Designing a nanobody against a Mut7-C RNAse domain-containing protein

The starting design was a nanobody (VHH) directed at a Mut7-C RNAse domain-containing protein from Chloroflexota. All structures and binding outcomes here were predicted by a model, and none was measured experimentally.

Target sequence: MTEDRNSGTPPLLLDAMLGRLATWLRLMGYDAAYLADTDDIEVVRLARAEARVLLTRDRGLAARRGVRAILIASQSLEEQLAQVIREIGPPPEPITPRCSVCNTPLEPLPREAARERVPPYVWRTQQTFTYCPGCHRVYWPGTHWAAIQRQLREIGNPSSKS

Starting nanobody: QVQLQESGGGLVQAGGSLRLSCAASGNIPSNNSRGWYRQAPGKERELVAGIDYDGDIDYADSVKGRFTISRDNAKNTVYLQMNSLKPEDTAVYYCAVINIDRDGIGASEVYWGQGTQVTVSS

In silico complex, binder last:
């Protein structure tokens, strides 16, 4: 039994200013709830009720008692991701990406089943597909996805930090 | 929230022509891909022609040289000009809109029309 066996990563809650961060955290395999239009009292209530670590750029919200919060320092997505990895930990292994829209864990999709659900050029060039069972979106490795995964690996390596 | 309206199907003699239209409305991102698919009785649905947001076109081998896909972005409409029709082209033809995420995320949603029957008699 290891410390990373069942994800090991706490569930997250992101406020309205962090929608793009929420998208990428979900794709990396974090359980990341996102509240686009919710007042501060309800955000804190939900974070407590679901034992989520609150990510926010609002200093007042981050200072609230009874919730673990992280004040996100940068406006740069890459620096935000680096901060999350540093303060919360890396994505759990094996990586189990979640739907960028509904936060549902993605499931494997046989390539033939993706044929009518992606553009023809995507189907010709991609071999591996997943899908969201909740909203039926189909996923494949995008070019920015590979680049961001590479950057996150480099940030997690102390000898290569820039 | 995306609606597709196909038209132009019908009965035609072998060697004849038909022009299918598919108008799309609703919340459609500008970088969508469009396609025509068909399903004959007892067969799986297959791609006939696709056109992506920058104009790249893909045809099934069975229709190359006979079918032409085009799009009118101002009307959110795609067309399939079908010439030299054969009895084996008989099928229900469906149009599709495939929306692609931005920011390099490889993700899509697909929306289908209800289909239009094309029947080619000898």
């Amino acid at each position: 039994m290891t410390e990373d066996r069942n994800s090991g990563t706490p569930p997250l809650l992101l406020d309205a200013m962090l929608g793009r961060l929420a998208t990428w955290l979900r794709l990396m395999g974090y359980d990341a709830a996102y509240l686009a239009d919710t007042d501060d009292i309800e955000v804190v209530r939900l974070a407590r009720a679901e034992a989520r670590v609150l990510l926010t750029r609002d200093r007042g919200l981050a200072a609230r008692r009874g919730v673990r919060a992280i004040l996100i320092a940068s406006q740069s997505l890459e620096e935000q991701l680096a901060q999350v990895i540093r303060e919360i930990g890396p994505p759990p292994e094996p990586i189990t990406p979640r739907c960028s829209v509904c936060n549902t864990p993605l499931e494997p999709l046989p390539r033939e089943a993706a044929r009518e659900r992606v553009p023809p050029y995507v189907w010709r060039t991609q071999q591996t597909f997943t899908y969201c069972p909740g909203c039926h979106r189909v996923y494949w490795p995008g070019t920015h996805w590979a680049a961001i995964q590479r950057q996150l690996r480099e940030i997690g390596n102390p000898s290569s930090k820039s | 929230q995306v609606q597709l309206q196909e038209s132009g199907g019908g009965l035609v003699q072998a060697g004849g022509s038909l022009r299918l239209s598919c108008a799309a409305s609703g919340n459609i991102p500008s970088n969508n891909s469009r396609g025509w698919y068909r399903q004959a009785p007892g067969k799986e649905r297959e791609l006939v022609a696709g056109i992506d947001y920058d104009g790249d076109i893909d045809y099934a081998d069975s229709v190359k040289g006979r079918f032409t896909i085009s799009r009118d972005n101002a009307k959110n409409t795609v067309y399939l000009q079908m010439n030299s029709l054969k009895p084996e082209d008989t099928a229900v033809y469906y149009c599709a809109v495939i929306n692609i995420d931005r920011d390099g995320i490889g993700a899509s949603e697909v929306y289908w029309g209800q289909g239009t029957q094309v029947t080619v008699s000898s």

Numbering runs sequentially along each chain and follows no antibody scheme. The binder's CDR3 loop lay along a target strand, with Gly106 and Ser108 forming backbone hydrogen bonds to target Trp140 and Val138. Binder Ile105 reached target Leu27, while binder Asp101 and Glu109 paired with target Arg137. The binder's Ser33, Ile98 and Ile100 gathered around target Pro119, and its framework residues Tyr37, Arg45 and Trp112 met target Glu116.

Each variant was made from, and compared with, the parent sequence, meaning the best design up to that point.

1. The binder received glycine in place of both Asp101, which formed a salt bridge with target Arg137, and Val110, which rested against target Arg117. The variant ranked far worse. It had no reliable placement on the target, perhaps because two glycines removed contacts and loosened CDR3.

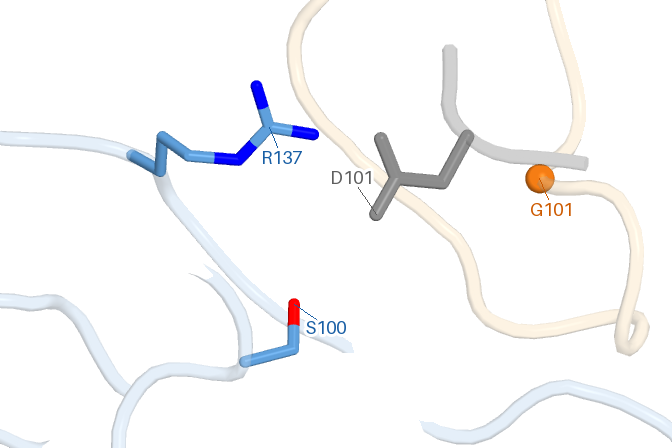
Glycine in place of binder Asp101 near target Ser100 and Arg137, with the old side chain gray, the new residue orange and the target blue. Throughout, dashed lines are the polar contacts of just the one model drawn; the text goes by what most predictions agree on, which may be fewer bonds.

2. This variant had leucine in place of Ile98, asparagine in place of Asp101 and aspartate in place of Ser108. On the target, Ile98 had touched Val118 and Pro119, Asp101 had paired with Arg137, and Ser108 had met Arg117, Val138 and Trp140. The changes were predicted to impair binding severely. No dependable pose emerged, and burying a charge at position 108 was a plausible cause.

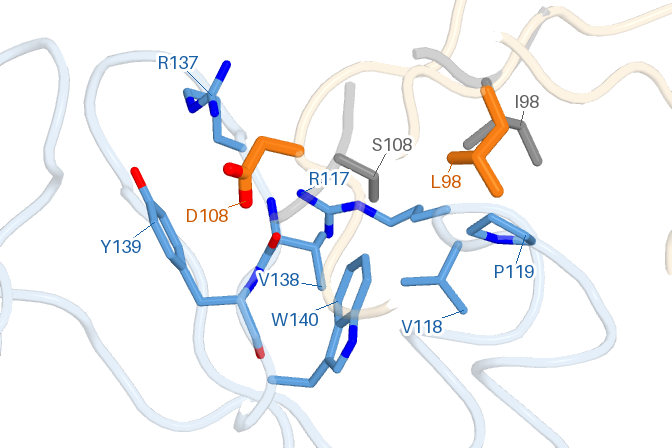
Aspartate in place of binder Ser108 and leucine in place of Ile98, superimposed near target Val118, Pro119 and Trp140.

3. Aspartate went in place of Ile98, which contacted target Val118 and Pro119, and tyrosine in place of Gly106, the backbone partner of target Trp140. This was a far poorer predicted binder, with an uncertain pose. A carboxylate probably suited the nonpolar patch badly, and a ring may have crowded the paired backbones.

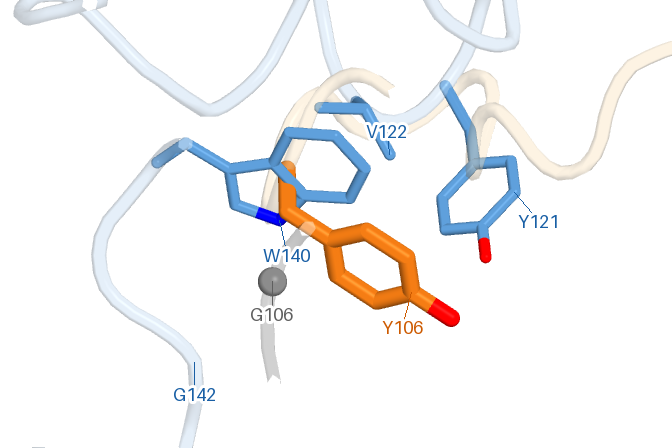
Tyrosine in place of binder Gly106, superimposed near target Tyr121, Val122 and Trp140.

4. The changes were valine in place of Asp58, tryptophan in place of Asp101 and tyrosine in place of Val110. Asp58 had met target Pro120 and Arg124, and the others target Arg137 and Arg117, respectively. The variant ranked much worse and could not be placed confidently. Lost salt bridges or added bulk could have been responsible.

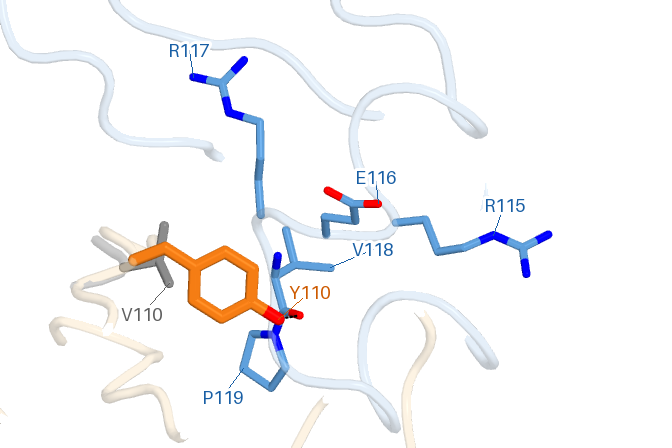
Tyrosine in place of binder Val110, near target Glu116, Arg117 and Val118.

5. Glycine in place of Tyr53 came with proline in place of Ile105 and glycine in place of Ser108. Tyr53 had only grazed target Tyr121, whereas Ile105 touched target Leu27 and Ser108 paired with the target strand. Predicted binding was greatly impaired, leaving no clear pose. Proline restricts a backbone and glycine frees it, so either may have disturbed CDR3.

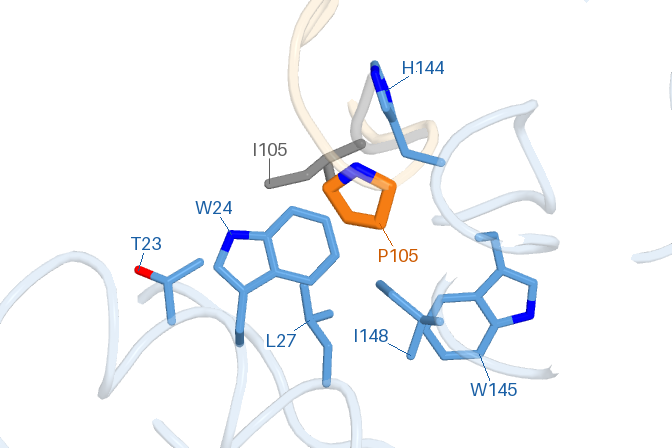
Proline in place of binder Ile105, near target Trp24, Leu27 and Trp145.

6. The binder took valine in place of Ile100, isoleucine in place of Gly106 and tryptophan in place of Ser108. Ile100 had leaned on target Pro119, and the other two had bonded to the target strand's backbone. The result ranked far worse. Its position was unresolved, possibly because large side chains at 106 and 108 held the backbones apart.

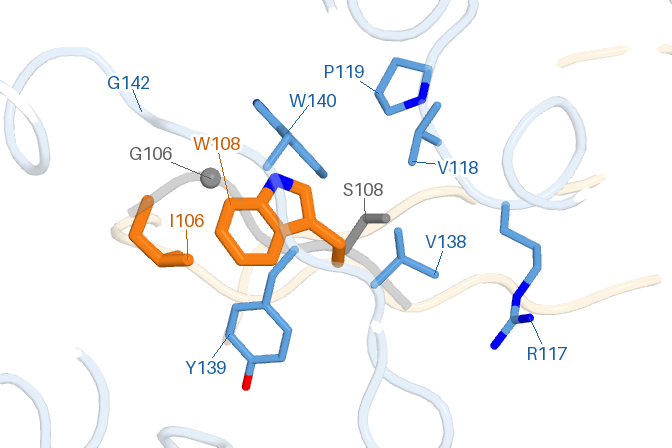
Tryptophan in place of binder Ser108 and isoleucine in place of Gly106, superimposed near target Val138 and Trp140.

7. This variant carried aspartate in place of Ser33, glutamine in place of Asp101 and alanine in place of Gly104. The old residues had contacted target Pro119, Arg137 and His144, respectively. It was a much poorer predicted binder. The pose shifted: Ala104 met target Trp24, Asp33 and Gln101 found no steady partners, and contacts with target Glu116, Pro120 and Tyr121 were lost. Charge beside the target's proline, or a stiffer turn at 104, may have displaced the binder.

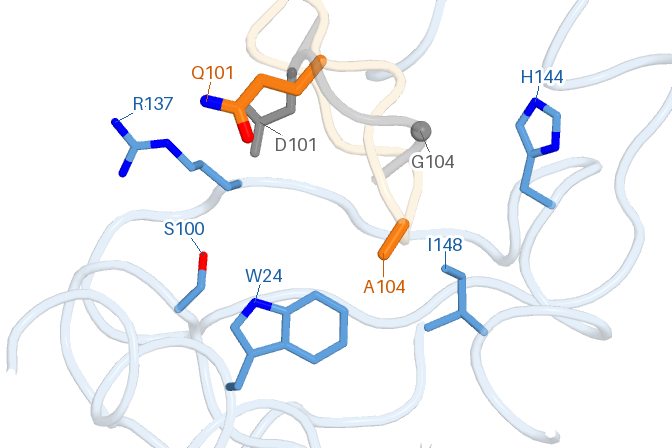
Alanine in place of binder Gly104 and glutamine in place of Asp101, near target Trp24, Arg137 and His144.

8. Leucine went in place of Tyr53, which brushed target Tyr121, and glutamate in place of Val110, which lay against target Arg117. The pair was predicted to impair binding sharply, and no trustworthy pose remained. Valine's nonpolar contact may have mattered more than an opposite charge near that arginine.

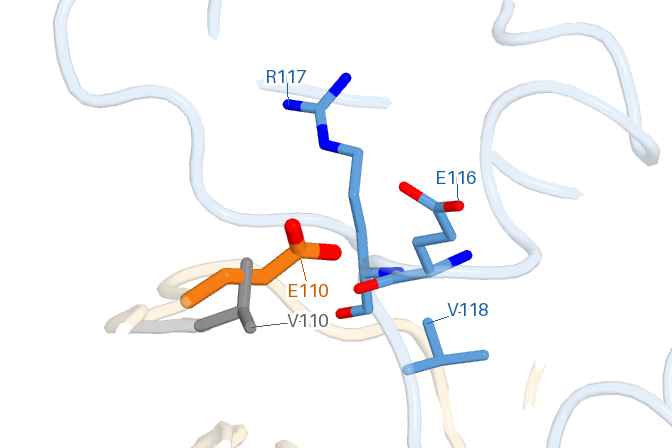
Glutamate in place of binder Val110, superimposed near target Glu116, Arg117 and Val118.

9. The changes were tyrosine in place of Ser33, methionine in place of Ile105 and alanine in place of Ser108. On the target, Ser33 had touched Pro119, Ile105 had touched Leu27, and Ser108 had met Arg117, Val138 and Trp140. The variant ranked better and became the parent sequence. Tyr33 covered target Pro119 and Pro120, and Met105 reached target Thr23, Leu27 and Ser100. Ala108 kept the strand contacts but lost the hydrogen bond to target Arg117, which binder Ile98 now touched. Broader packing probably outweighed the losses, including binder Asp103's salt bridge to target Arg20, though no single change could be credited.

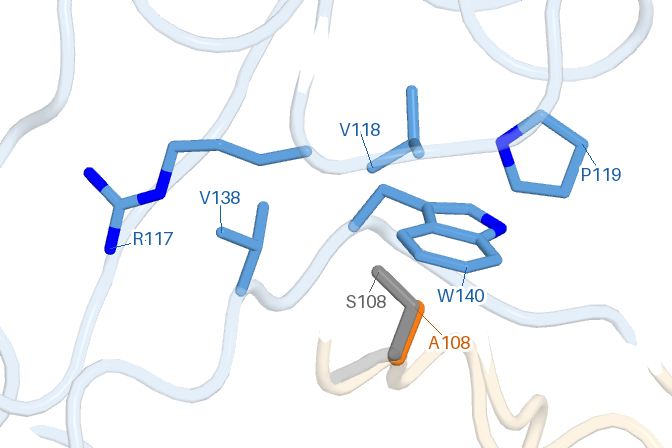
Alanine in place of binder Ser108, near target Arg117, Val138 and Trp140.

10. The binder received serine in place of Tyr33, glycine in place of Asp103 and valine in place of Met105. Tyr33 had covered both target prolines, Asp103's backbone had bonded to target His144, and Met105 had lain against target Thr23, Leu27 and Ser100. This was a poorer predicted binder. Gly103 kept its bond and Val105 touched target Trp24, Leu27 and Tyr139, but Ser33 held no steady contact, and framework packing on target Glu116 diminished. The shorter side chains at 33 and 105 likely anchored the binder less well.

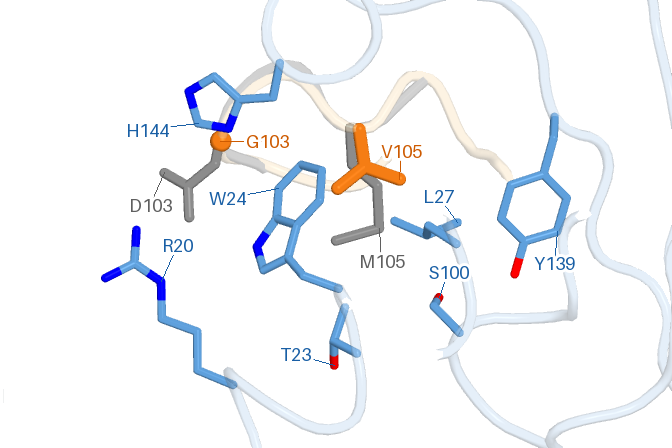
Valine in place of binder Met105 and glycine in place of Asp103, near target Trp24, Leu27 and His144.

11. This variant had leucine in place of Tyr33, tyrosine in place of Asp101 and proline in place of Ala107. The old residues had met the target's proline pair, Arg137 and Tyr139, respectively. It ranked far worse, without a reliable pose. Proline may have distorted the strand pairing, and losing the ring at 33 may also have counted.

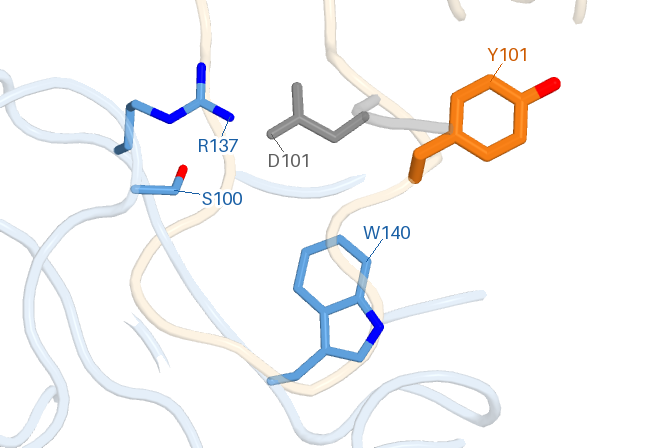
Tyrosine in place of binder Asp101, superimposed near target Ser100, Arg137 and Trp140.

12. Leucine went in place of Tyr33, which covered the target prolines, and tyrosine in place of Ala107, which touched target Tyr139. Predicted binding was badly impaired, and the binder's placement was uncertain. Crowding at 107 or poorer packing at 33 could explain this.

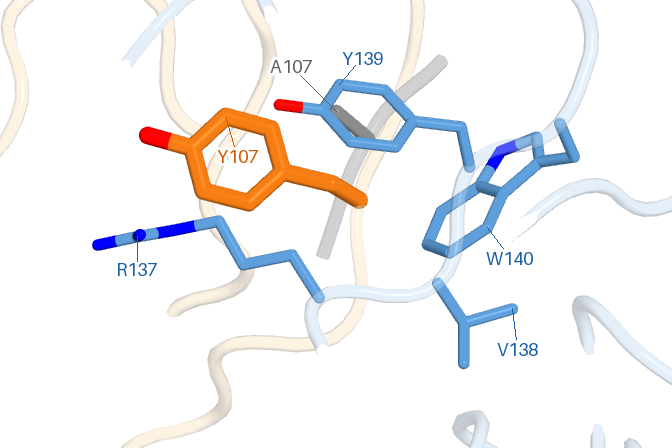
Tyrosine in place of binder Ala107, near target Arg137 and Tyr139.

13. The binder took glutamine in place of Tyr33, over target Pro119 and Pro120, and threonine in place of Ala108, against target Val138 and Trp140. It was a far poorer predicted binder with no settled pose. Glutamine lacked a flat face for the prolines, and branched threonine may have been too wide for its site.

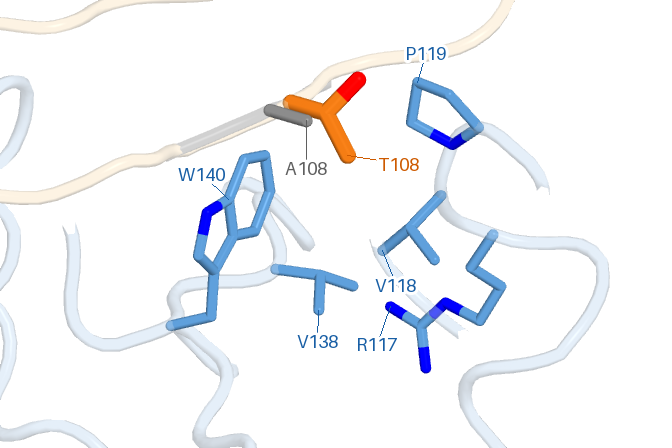
Threonine in place of binder Ala108, near target Val118, Val138 and Trp140.

14. Glutamate went in place of both Asp58, now only skimming target Pro120 and Arg124, and Met105, which contacted target Thr23, Leu27 and Ser100. The variant ranked about the same and was not carried forward. Glu58 formed a salt bridge with target Arg124. Glu105 touched target Leu27 and His144, hydrogen-bonded to target Ser100 and paired with target Arg137, which lost its bridge to binder Glu109. Gains and losses apparently cancelled.

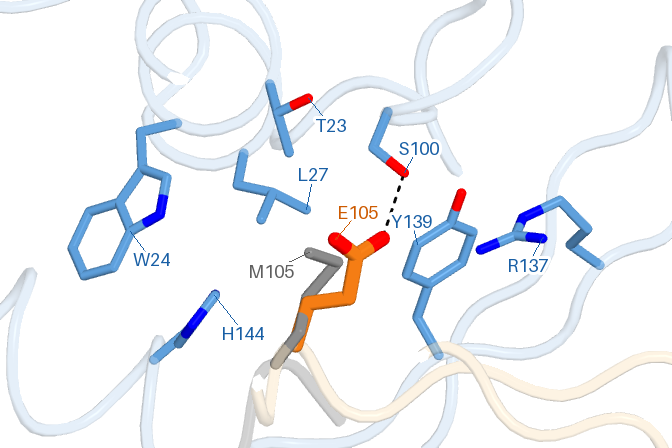
Glutamate in place of binder Met105, near target Leu27, Ser100, Arg137 and His144.

15. The changes were isoleucine in place of Tyr33, on the target prolines, and histidine in place of Asp58, at the edge of target Pro120 and Arg124. They were predicted to impair binding heavily, and no convincing pose was found. A branched side chain may have covered the prolines less well than a ring, although histidine's share was unknown.

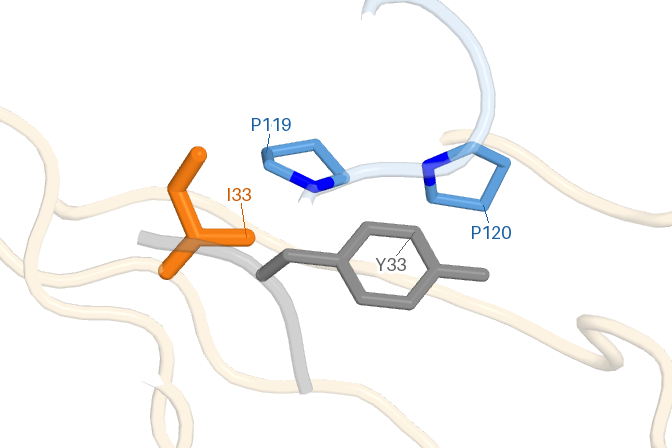
Isoleucine in place of binder Tyr33, near target Pro119 and Pro120.

16. Methionine went in place of Tyr33, which spanned the target prolines, and serine in place of Ala108, which met target Val138 and Trp140. The variant ranked much worse. Ser108 regained its hydrogen bond to target Arg117's backbone, but Met33 touched only target Pro119, and contacts elsewhere with target Glu116, Arg117 and Thr143 disappeared. One hydrogen bond seemingly could not offset those losses.

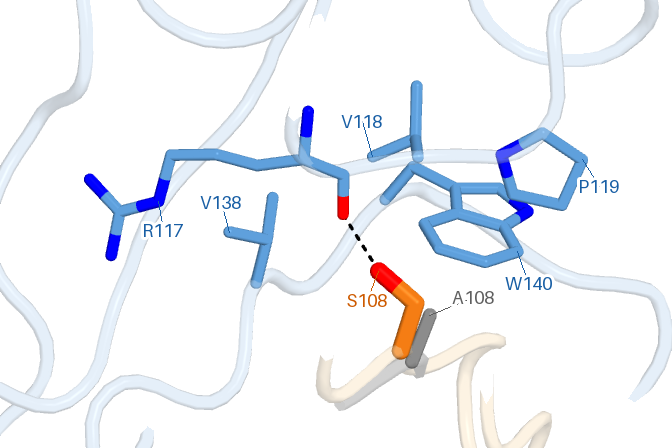
Serine in place of binder Ala108, near target Arg117, Val138 and Trp140.

17. The binder received tyrosine in place of Asp101, which paired with target Arg137, and glycine in place of Asp103, whose backbone bonded to target His144. Together they were predicted to improve binding, and this became the parent sequence. Tyr101 lay against target Arg137, while Gly103 only grazed target Trp24. Binder Met105 gained target Trp140 and Trp145, and Ala108 gained target Val118, although Gly104 lost a backbone bond to target Thr143. The ring may have suited arginine's flat charged group while glycine let the loop settle, but their effects were not separated.

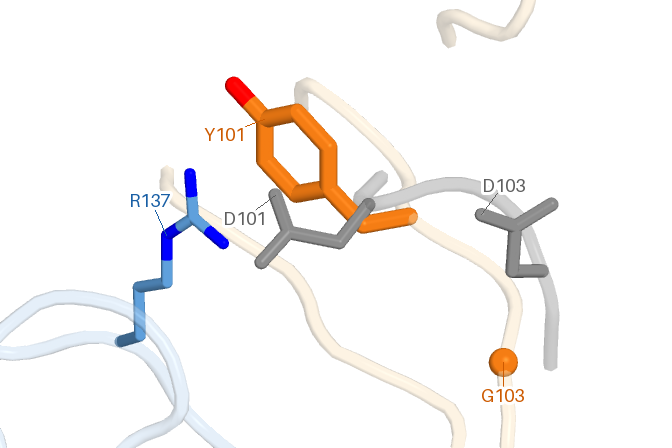
Glycine in place of binder Asp103 and tyrosine in place of Asp101, superimposed near target Arg137.

18. This variant had phenylalanine in place of Tyr101, leucine in place of Gly103 and aspartate in place of Ala108. On the target, Tyr101 had touched Arg137, Gly103 had brushed Trp24, and Ala108 had met Val118, Val138 and Trp140. It ranked far worse and lacked a dependable pose. As in variant 2, charge in the snug nonpolar site at 108 was a likely contributor.

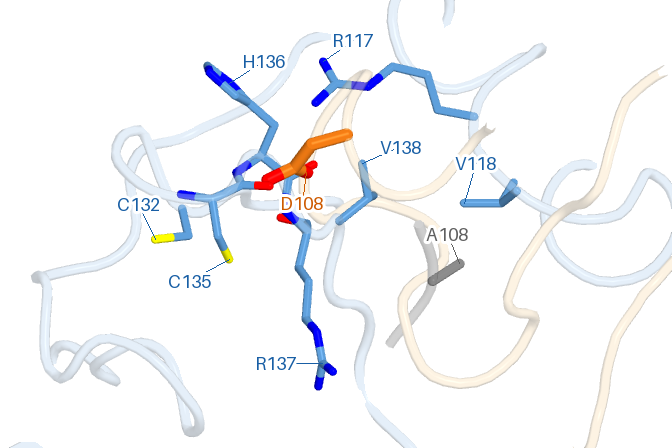
Aspartate in place of binder Ala108, superimposed near target Arg117, Val118 and Val138.

The best design was variant 17, which ranked far better than the start and had a confidently predicted interface. It carried Tyr33, Met105 and Ala108 from variant 9, plus Tyr101 and Gly103.

Final nanobody: QVQLQESGGGLVQAGGSLRLSCAASGNIPSNNYRGWYRQAPGKERELVAGIDYDGDIDYADSVKGRFTISRDNAKNTVYLQMNSLKPEDTAVYYCAVINIYRGGMGAAEVYWGQGTQVTVSS

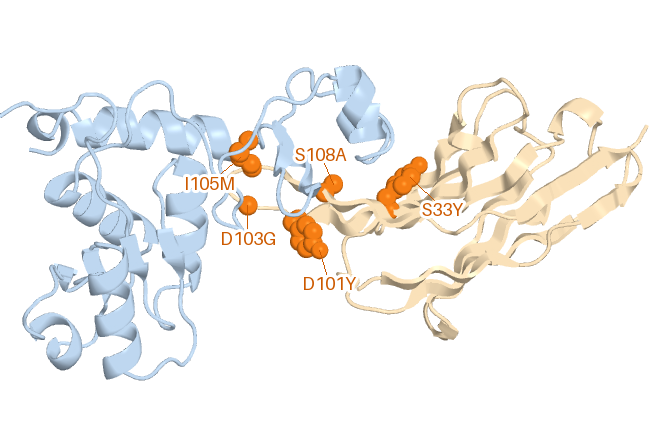
The final complex, with the target pale blue, the binder pale orange and side chains that differ from the start as orange spheres.

The predictions favored a CDR3 that paired its backbone with target Val138 and Trp140 through small residues: Gly106, Ala107 and Ala108. They also favored binder Tyr33 over target Pro119 and Pro120, supported by binder Ile98 and Ile100. Binder position 105 suited a long, unbranched side chain, with methionine reaching target Leu27, Pro97, Tyr139, Trp140 and Trp145, and glutamate tolerated in one variant. Binder Tyr101 and Glu109 engaged target Arg137, with flexible Gly103 in the loop between them. Binder Val110 rested on target Arg117, and framework Tyr37, Arg45 and Trp112 held target Glu116.

The predictions disfavored bulk, charge or proline within binder positions 106 to 108, and variants that replaced Tyr33, Ile98 or Val110. Because every variant combined changes, these preferences were inferences from recurring patterns.